# An antibody against a bacterial cold shock domain

The binder covers a patch of the target made of charged loops, strands bearing aromatic side chains, and a few helical residues. The target is a bacterial cold shock domain-containing protein, and the binder is an antibody Fv with heavy and light chains, each numbered sequentially. The binding effects described here, like the structures behind them, are computed rather than measured.

Target sequence: MATGTIKKLVGDRGFGFIQTEDGSDIFFHRSQVEGDAFDTLREGQTVSYEKGTDPRRGKPQAEKVSPA

Starting design: VH: QVQLQQSGPELVKPGASVKMSCKASGYTFTRFNIGWVKQRTGQGLEWIGEILLKSDKTYYNEKFKDKATLTADKSSNTAYMQLSSLTSEDSAVYFCARDNIRLDYALDYWGQGTTVTVSS VL: DIELTQSPASLSASVGETVTITCRASGNIGDFLAWYQQKQGKSPQLLVYKASNLADGVPSRFSGSGSGTQYSLKINSLQPEDFGSYYCQHGDYEAPSTFGGGTKLEIK

Co-folded model of the target and the binder:
Amino acid sequence: MATGTIKKLVGDRGFGFIQTEDGSDIFFHRSQVEGDAFDTLREGQTVSYEKGTDPRRGKPQAEKVSPA
Amino acid sequence: QVQLQQSGPELVKPGASVKMSCKASGYTFTRFNIGWVKQRTGQGLEWIGEILLKSDKTYYNEKFKDKATLTADKSSNTAYMQLSSLTSEDSAVYFCARDNIRLDYALDYWGQGTTVTVSS
Amino acid sequence: DIELTQSPASLSASVGETVTITCRASGNIGDFLAWYQQKQGKSPQLLVYKASNLADGVPSRFSGSGSGTQYSLKINSLQPEDFGSYYCQHGDYEAPSTFGGGTKLEIK
């Protein structure tokens, strides 16, 4: 489990990016936000997440995203 | 009740342009997107593109990027599609549909279609 | 870009039968798959979203299943109003969207 800060939300497409503690960015889709709560997230908000792999693209993504 | 009401049939000549409308009611227009779909007689569905009504961004199927232009008027809750340089290949029924990102981009409500006939 | 291949392209069945229509994706689509019914001369209507969720008002004899690249629509106990065409569709946050080629379901 990791903690980061929401860097960007693209609400009308349903995805965003979390800035990790080491300064890199990790992508997430709204389906990876717990409790169907994507629409409650704000840029600058601290979140917890797990690192995973997007099976559709084979690329890293954040999973189980929730407020920290 | 969500409704998408499309403009009436168009009979046009080759080389002309046509602009059709899709008027939305029963929901908050800018909270959803509008996609457009082509269907030739007896054939399947082709996705043309969509307009994101909050940001006004547009996305097109590459096949249609030089054919179709998508716009909207938020004050009248109306989306538009213009088809240019018409040929007989453009004769089809054109649907607008509400693109719902909360249903993983399913098209949850559809207009009744606008028939375009390009006559020789 | 993702391509969707539906099979069969057409089938004939009798009222009361159970049929299955398949949709194969050219790559993993992560359950971003919808099914639509289109009756002759009418607009398509959403049946299933997120691969397996029924849209409001859709009878429970319809069900969607599958994951990854393989998806199915099953219709139990066909009714007269179920005959028509069926399409799968994949949408993505980076557009474009795409449709399968369709399946025409005719009464035998």

Each variant is built on the running best and compared with it.

## Light N28Y/G30P

Q: What does light N28Y/G30P do in CDR-L1?

A: Predicted binding is essentially unchanged, and the starting design stays. Light Y28 rests on target P55, as the asparagine did, but leaves R56, and light P30 makes no steady contact. Target R56 trades packing against light F32 and Y93 for packing against light I2 and a hydrogen bond with light H90. These exchanges may cancel out.

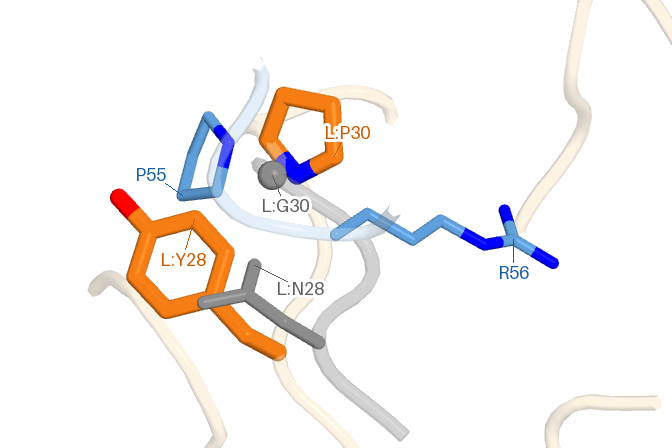
Light N28Y/G30P near target P55 and R56, with old side chains gray, new ones orange and target residues blue. Each close-up shows one of several predicted models, with close polar atoms joined by dashes; the text goes by what most predictions agree on, which may be fewer bonds.

## Light I29L/G30H

Q: How does light I29L/G30H fare in the same loop?

A: This variant is predicted to bind far more weakly and is dropped. Both original residues only graze target R56, yet the pair of replacements leaves no reliable pose. The loop's shape may be disturbed, though neither replacement can be singled out.

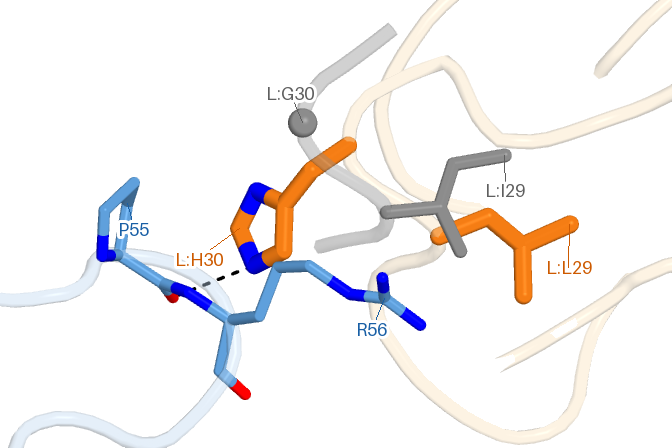
Light I29L/G30H beside target P55 and R56.

## Light F32L

Q: What happens when light F32L exchanges a ring for a branched chain?

A: Predicted binding is reduced, so the phenylalanine stays. Light F32 lies against target H29 and R56, whereas leucine hardly reaches R56. Light N28 and Y93 also lose some packing. A flat aromatic face probably suits the planar groups of histidine and arginine better.

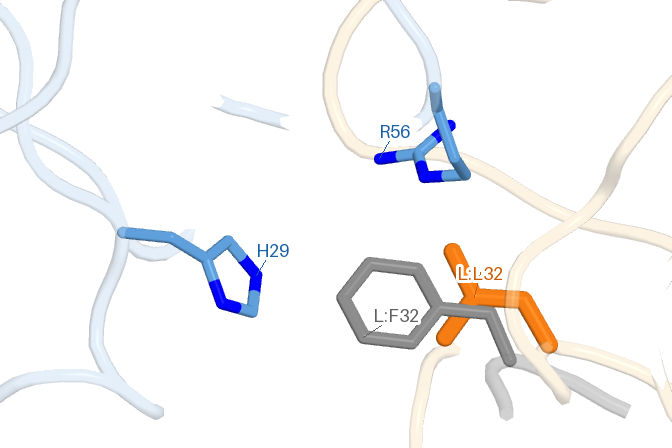
Light F32L with target H29 and R56.

## Heavy R102K with light A95L

Q: What comes of pairing heavy R102K and light A95L in the two CDR3 loops?

A: Predicted binding is about the same, and neither is kept. Lysine preserves the salt bridge to target D39 without the arginine's close approach to the like-charged target R30. Light A95 only brushes target R13, and leucine finds no steady partner. Retaining the positive charge may be enough at heavy 102.

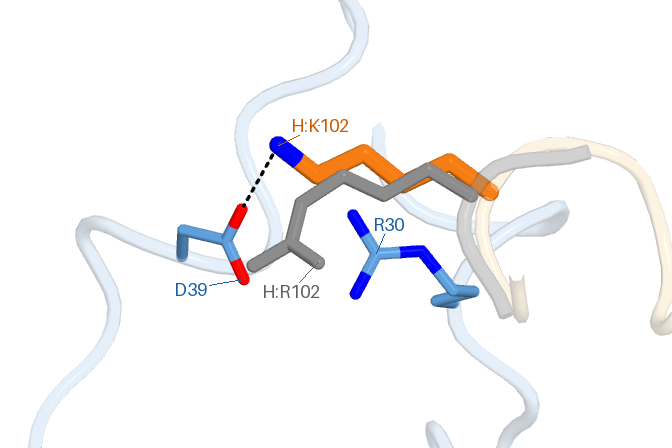
Heavy R102K with target R30 and D39.

## Light Y93N

Q: What is the effect of light Y93N in CDR-L3?

A: The variant is predicted to bind more tightly and becomes the running best. Tyrosine packs against target F15, F27, H29 and R56. Asparagine gives up F27 but keeps F15, H29 and the backbone hydrogen bond to target R13, and it now hydrogen-bonds to R56. That polar link seems worth more than the ring's wider contact.

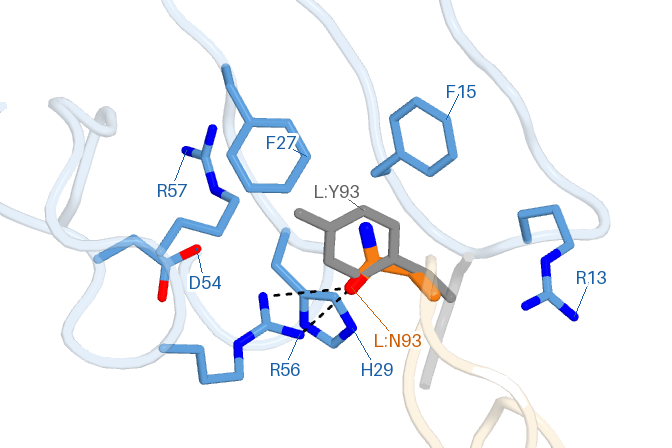
Light Y93N among target R13, F15, F27, H29, D54, R56 and R57.

## Heavy R102Y with light N93F

Q: What follows when heavy R102Y and light N93F put rings in both CDR3 loops?

A: The result is a much poorer predicted binder, and it is set aside. Heavy Y102 leans on target R30 but loses the salt bridge to D39. Light F93 reaches target F27 and packs against R56, to which its side chain cannot hydrogen-bond. Either lost polar link could be responsible.

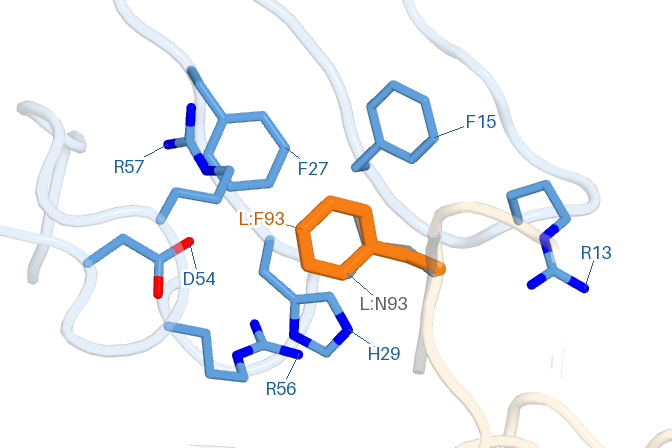
Light N93F among target R13, F15, F27, H29, D54, R56 and R57.

## Heavy S55N

Q: How does heavy S55N, one polar residue for another in CDR-H2, turn out?

A: Predicted binding is sharply reduced, and serine remains. Heavy S55 hydrogen-bonds to target D12, while the asparagine variant cannot be placed with confidence. An amide can also donate a hydrogen bond, so the difficulty may be its size or geometry.

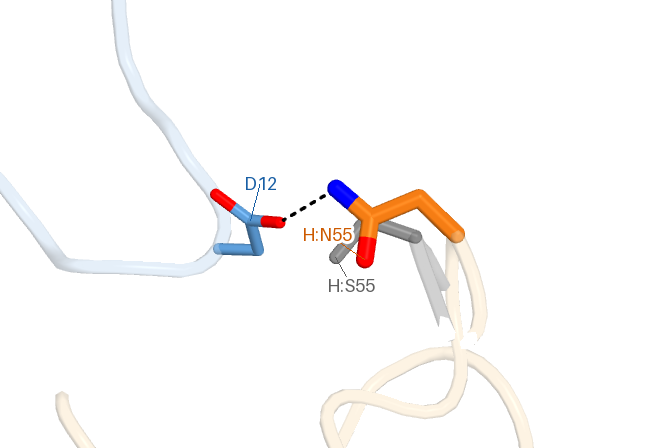
Heavy S55N beside target D12.

## Light G30A/A95P

Q: What do light G30A/A95P do in CDR-L1 and CDR-L3?

A: Predicted binding is improved, and both replacements are carried forward. Light A30 packs against target R56, which glycine scarcely reached. Light P95 meets target R13, where alanine had no steady contact, and heavy I101 gains packing on target R13 and G14. Both replacements also restrict the backbone and may steady their loops, but their contributions cannot be separated.

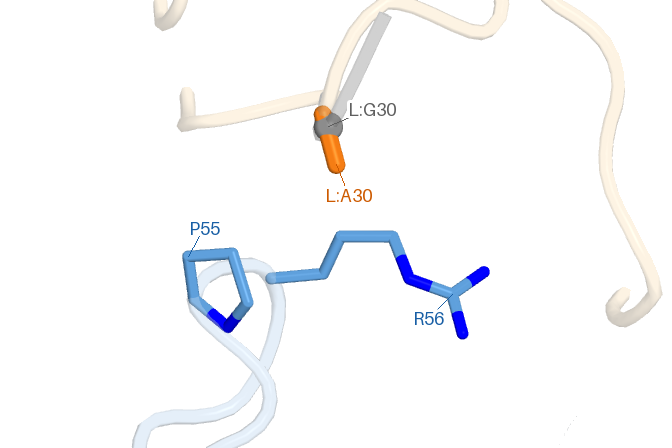
Light G30A near target P55 and R56.

## Heavy D104R

Q: What does the charge reversal heavy D104R do in CDR-H3?

A: It gives a better predicted binder, which takes over as the running best. The aspartate grazes target H29, and the arginine grazes target S31. Elsewhere, light D92 gains a salt bridge to target R57, while light E94 loses its packing on R57 and heavy I101 its packing on target R13 and G14. The contacts offer no clear explanation, and the effect may be indirect.

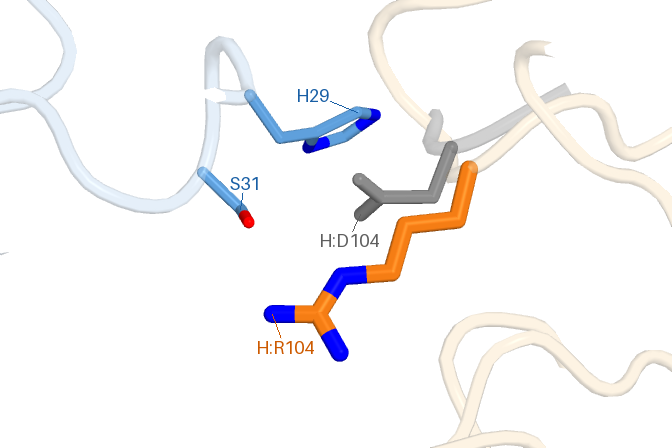
Heavy D104R near target H29 and S31.

## Heavy S55D

Q: What about an acid in CDR-H2, with heavy S55D?

A: This variant is predicted to bind much more weakly and is discarded. Serine's hydrogen bond to target D12 gives way to two carboxylates pressed together. Repulsion probably adds to the cost of a larger side chain.

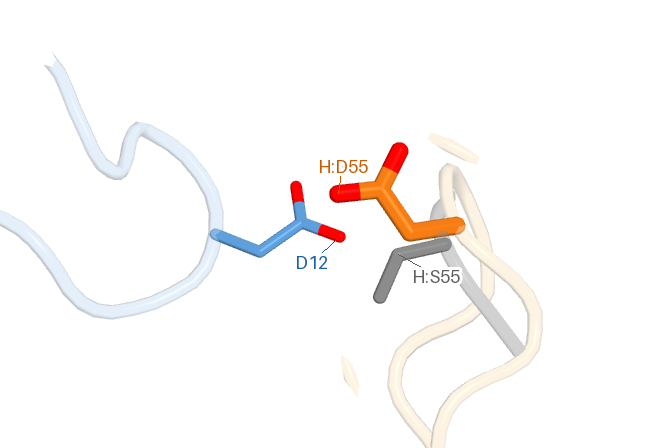
Heavy S55D beside target D12.

## Light N93Y

Q: How does light N93Y behave with the intervening replacements in place?

A: Predicted binding is reduced, so asparagine stays. Tyrosine packs against target R13, F15, F27 and R57 and hydrogen-bonds to R57, but the H29 contact and the hydrogen bond to R56 disappear. Asparagine is thus favored over tyrosine in two backgrounds, plausibly because of its bond to R56.

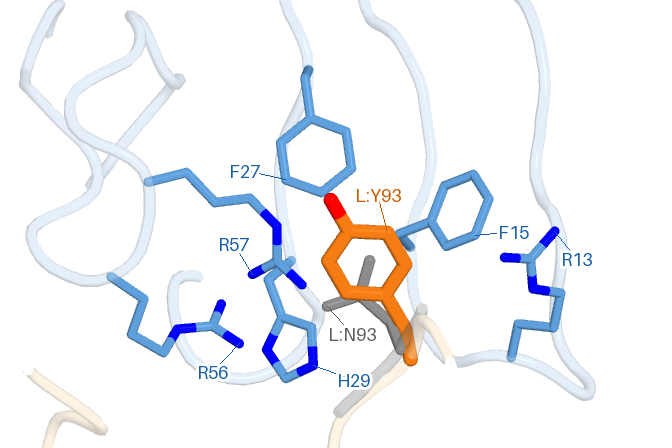
Light N93Y among target R13, F15, F27, H29, R56 and R57.

## Light G91H

Q: What happens when light G91H adds a side chain in CDR-L3?

A: A far poorer predicted binder results, and glycine is retained. Neither residue holds a steady contact with the target. However, the neighboring light D92 loses its backbone hydrogen bond to target R13, even as heavy Y59 and I101 gain packing there. Glycine may allow a loop shape that histidine does not.

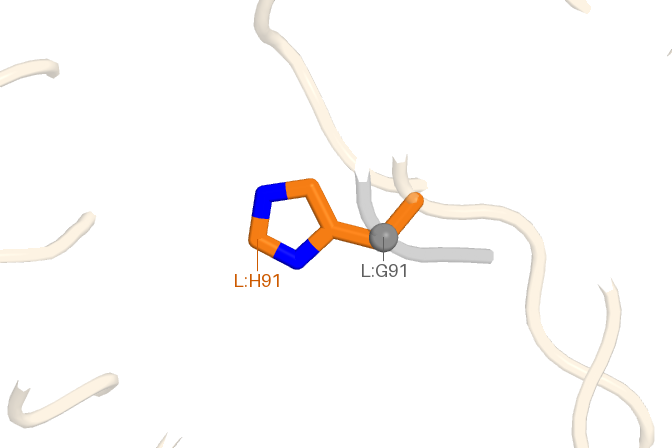
Light G91H, with no target residue close enough to be drawn.

## Heavy I101K

Q: What does heavy I101K do in CDR-H3?

A: Predicted binding is greatly reduced, and the running best stands. Isoleucine packs against target D12, so lysine might seem to offer a salt bridge, but no dependable pose emerges. The site may need compact nonpolar packing, and target R13 and R30 could repel another positive charge.

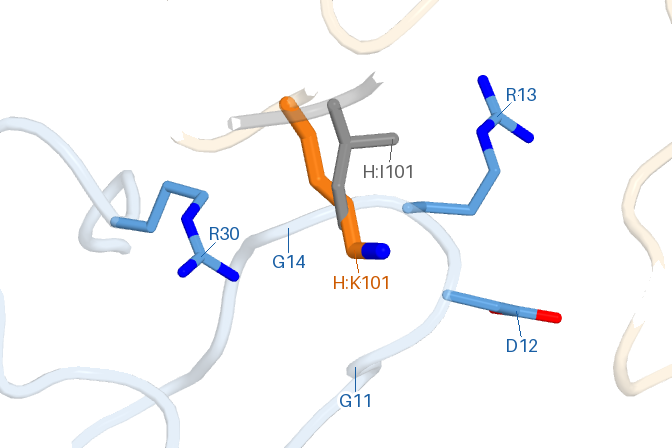
Heavy I101K near target G11, D12, R13, G14 and R30.

## Heavy Y105F

Q: What is the effect of heavy Y105F, which removes a hydroxyl from CDR-H3?

A: The variant is predicted to bind far more weakly and is not kept. Heavy Y105 hydrogen-bonds to target H29 and the backbone of target R13, and also packs against H29. With phenylalanine the pose becomes uncertain, suggesting that the hydroxyl helps anchor the interface.

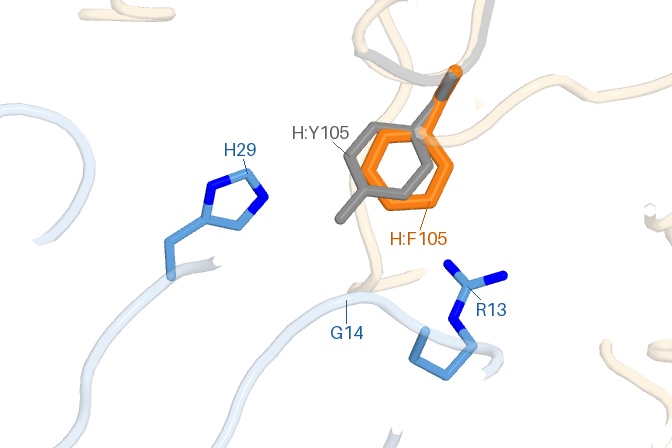
Heavy Y105F laid onto the earlier design's pose, with target R13, G14 and H29.

## Heavy E50I/S55R

Q: How does heavy E50I/S55R fare in CDR-H2?

A: Predicted binding is much reduced, so both are dropped. Heavy R55 forms a salt bridge with target D12, but heavy I50 hardly meets target R13, the glutamate's salt-bridge partner. New packing on R13 by heavy Y105 and light P95 does not compensate. The lost bridge, the bulk at heavy 55, or both may be to blame.

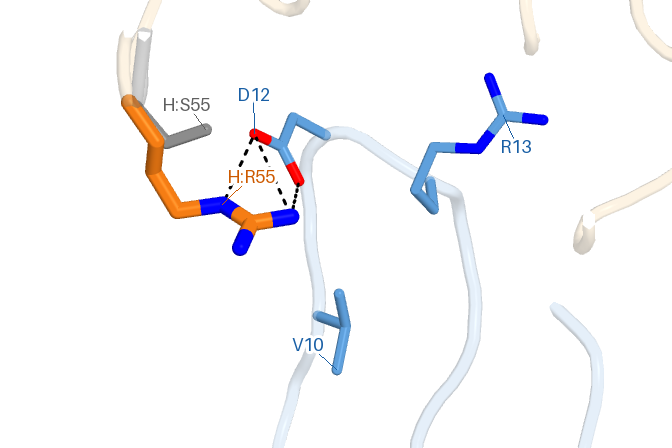
Heavy S55R near target V10, D12 and R13.

## Light N93R

Q: What comes of light N93R in CDR-L3?

A: It is a much poorer predicted binder, and asparagine remains. Arginine keeps the backbone bond to target R13 and packs against target F15 and F27, but loses H29 and the hydrogen bond to R56. It also brings positive charge close to target R57, which probably compounds the loss.

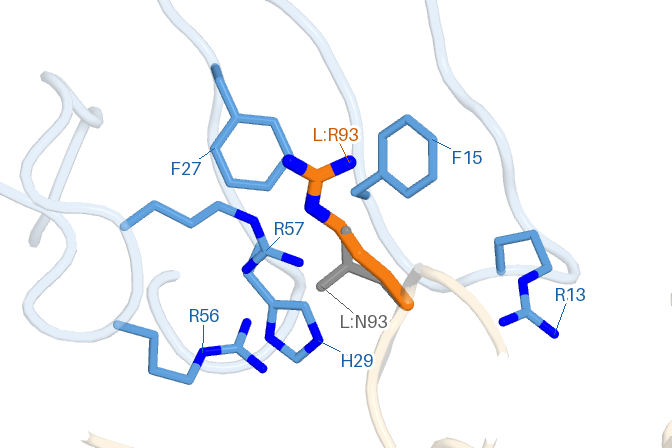
Light N93R among target R13, F15, F27, H29, R56 and R57.

## The final design

The overall best carries heavy D104R and light G30A/Y93N/A95P. It is predicted to bind far more tightly than the starting design, and its interface is modelled with confidence.

Final design: VH: QVQLQQSGPELVKPGASVKMSCKASGYTFTRFNIGWVKQRTGQGLEWIGEILLKSDKTYYNEKFKDKATLTADKSSNTAYMQLSSLTSEDSAVYFCARDNIRLRYALDYWGQGTTVTVSS VL: DIELTQSPASLSASVGETVTITCRASGNIADFLAWYQQKQGKSPQLLVYKASNLADGVPSRFSGSGSGTQYSLKINSLQPEDFGSYYCQHGDNEPPSTFGGGTKLEIK

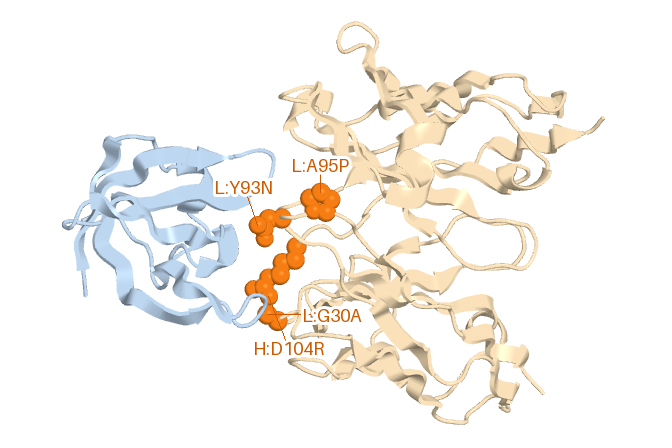
The whole final complex, with the target pale blue, the binder pale orange and the side chains that differ from the start as orange spheres.

## What this target wants

Around target D12 and R13, the predictions favor a small hydroxyl at heavy 55, nonpolar packing at heavy 101, and tyrosine at heavy 105 to link R13 and H29. Heavy N33, L52 and E50 also hold this loop, the last through a salt bridge, though none is tested alone. A positive residue at heavy 102 pairs with target D39.

Toward target H29, R56 and R57, they favor an aromatic ring at light 32 and a small amide at light 93, with the acidic light D92 and E94 meeting the arginines. Light A30 and P95 are favored as a pair, and heavy R104 for reasons that remain unclear.

They disfavor larger residues at heavy 55 and light 91, rings or arginine at light 93, lysine at heavy 101, and loss of the heavy Y105 hydroxyl. On this surface, well-placed hydrogen bonds appear to matter more than extra packing.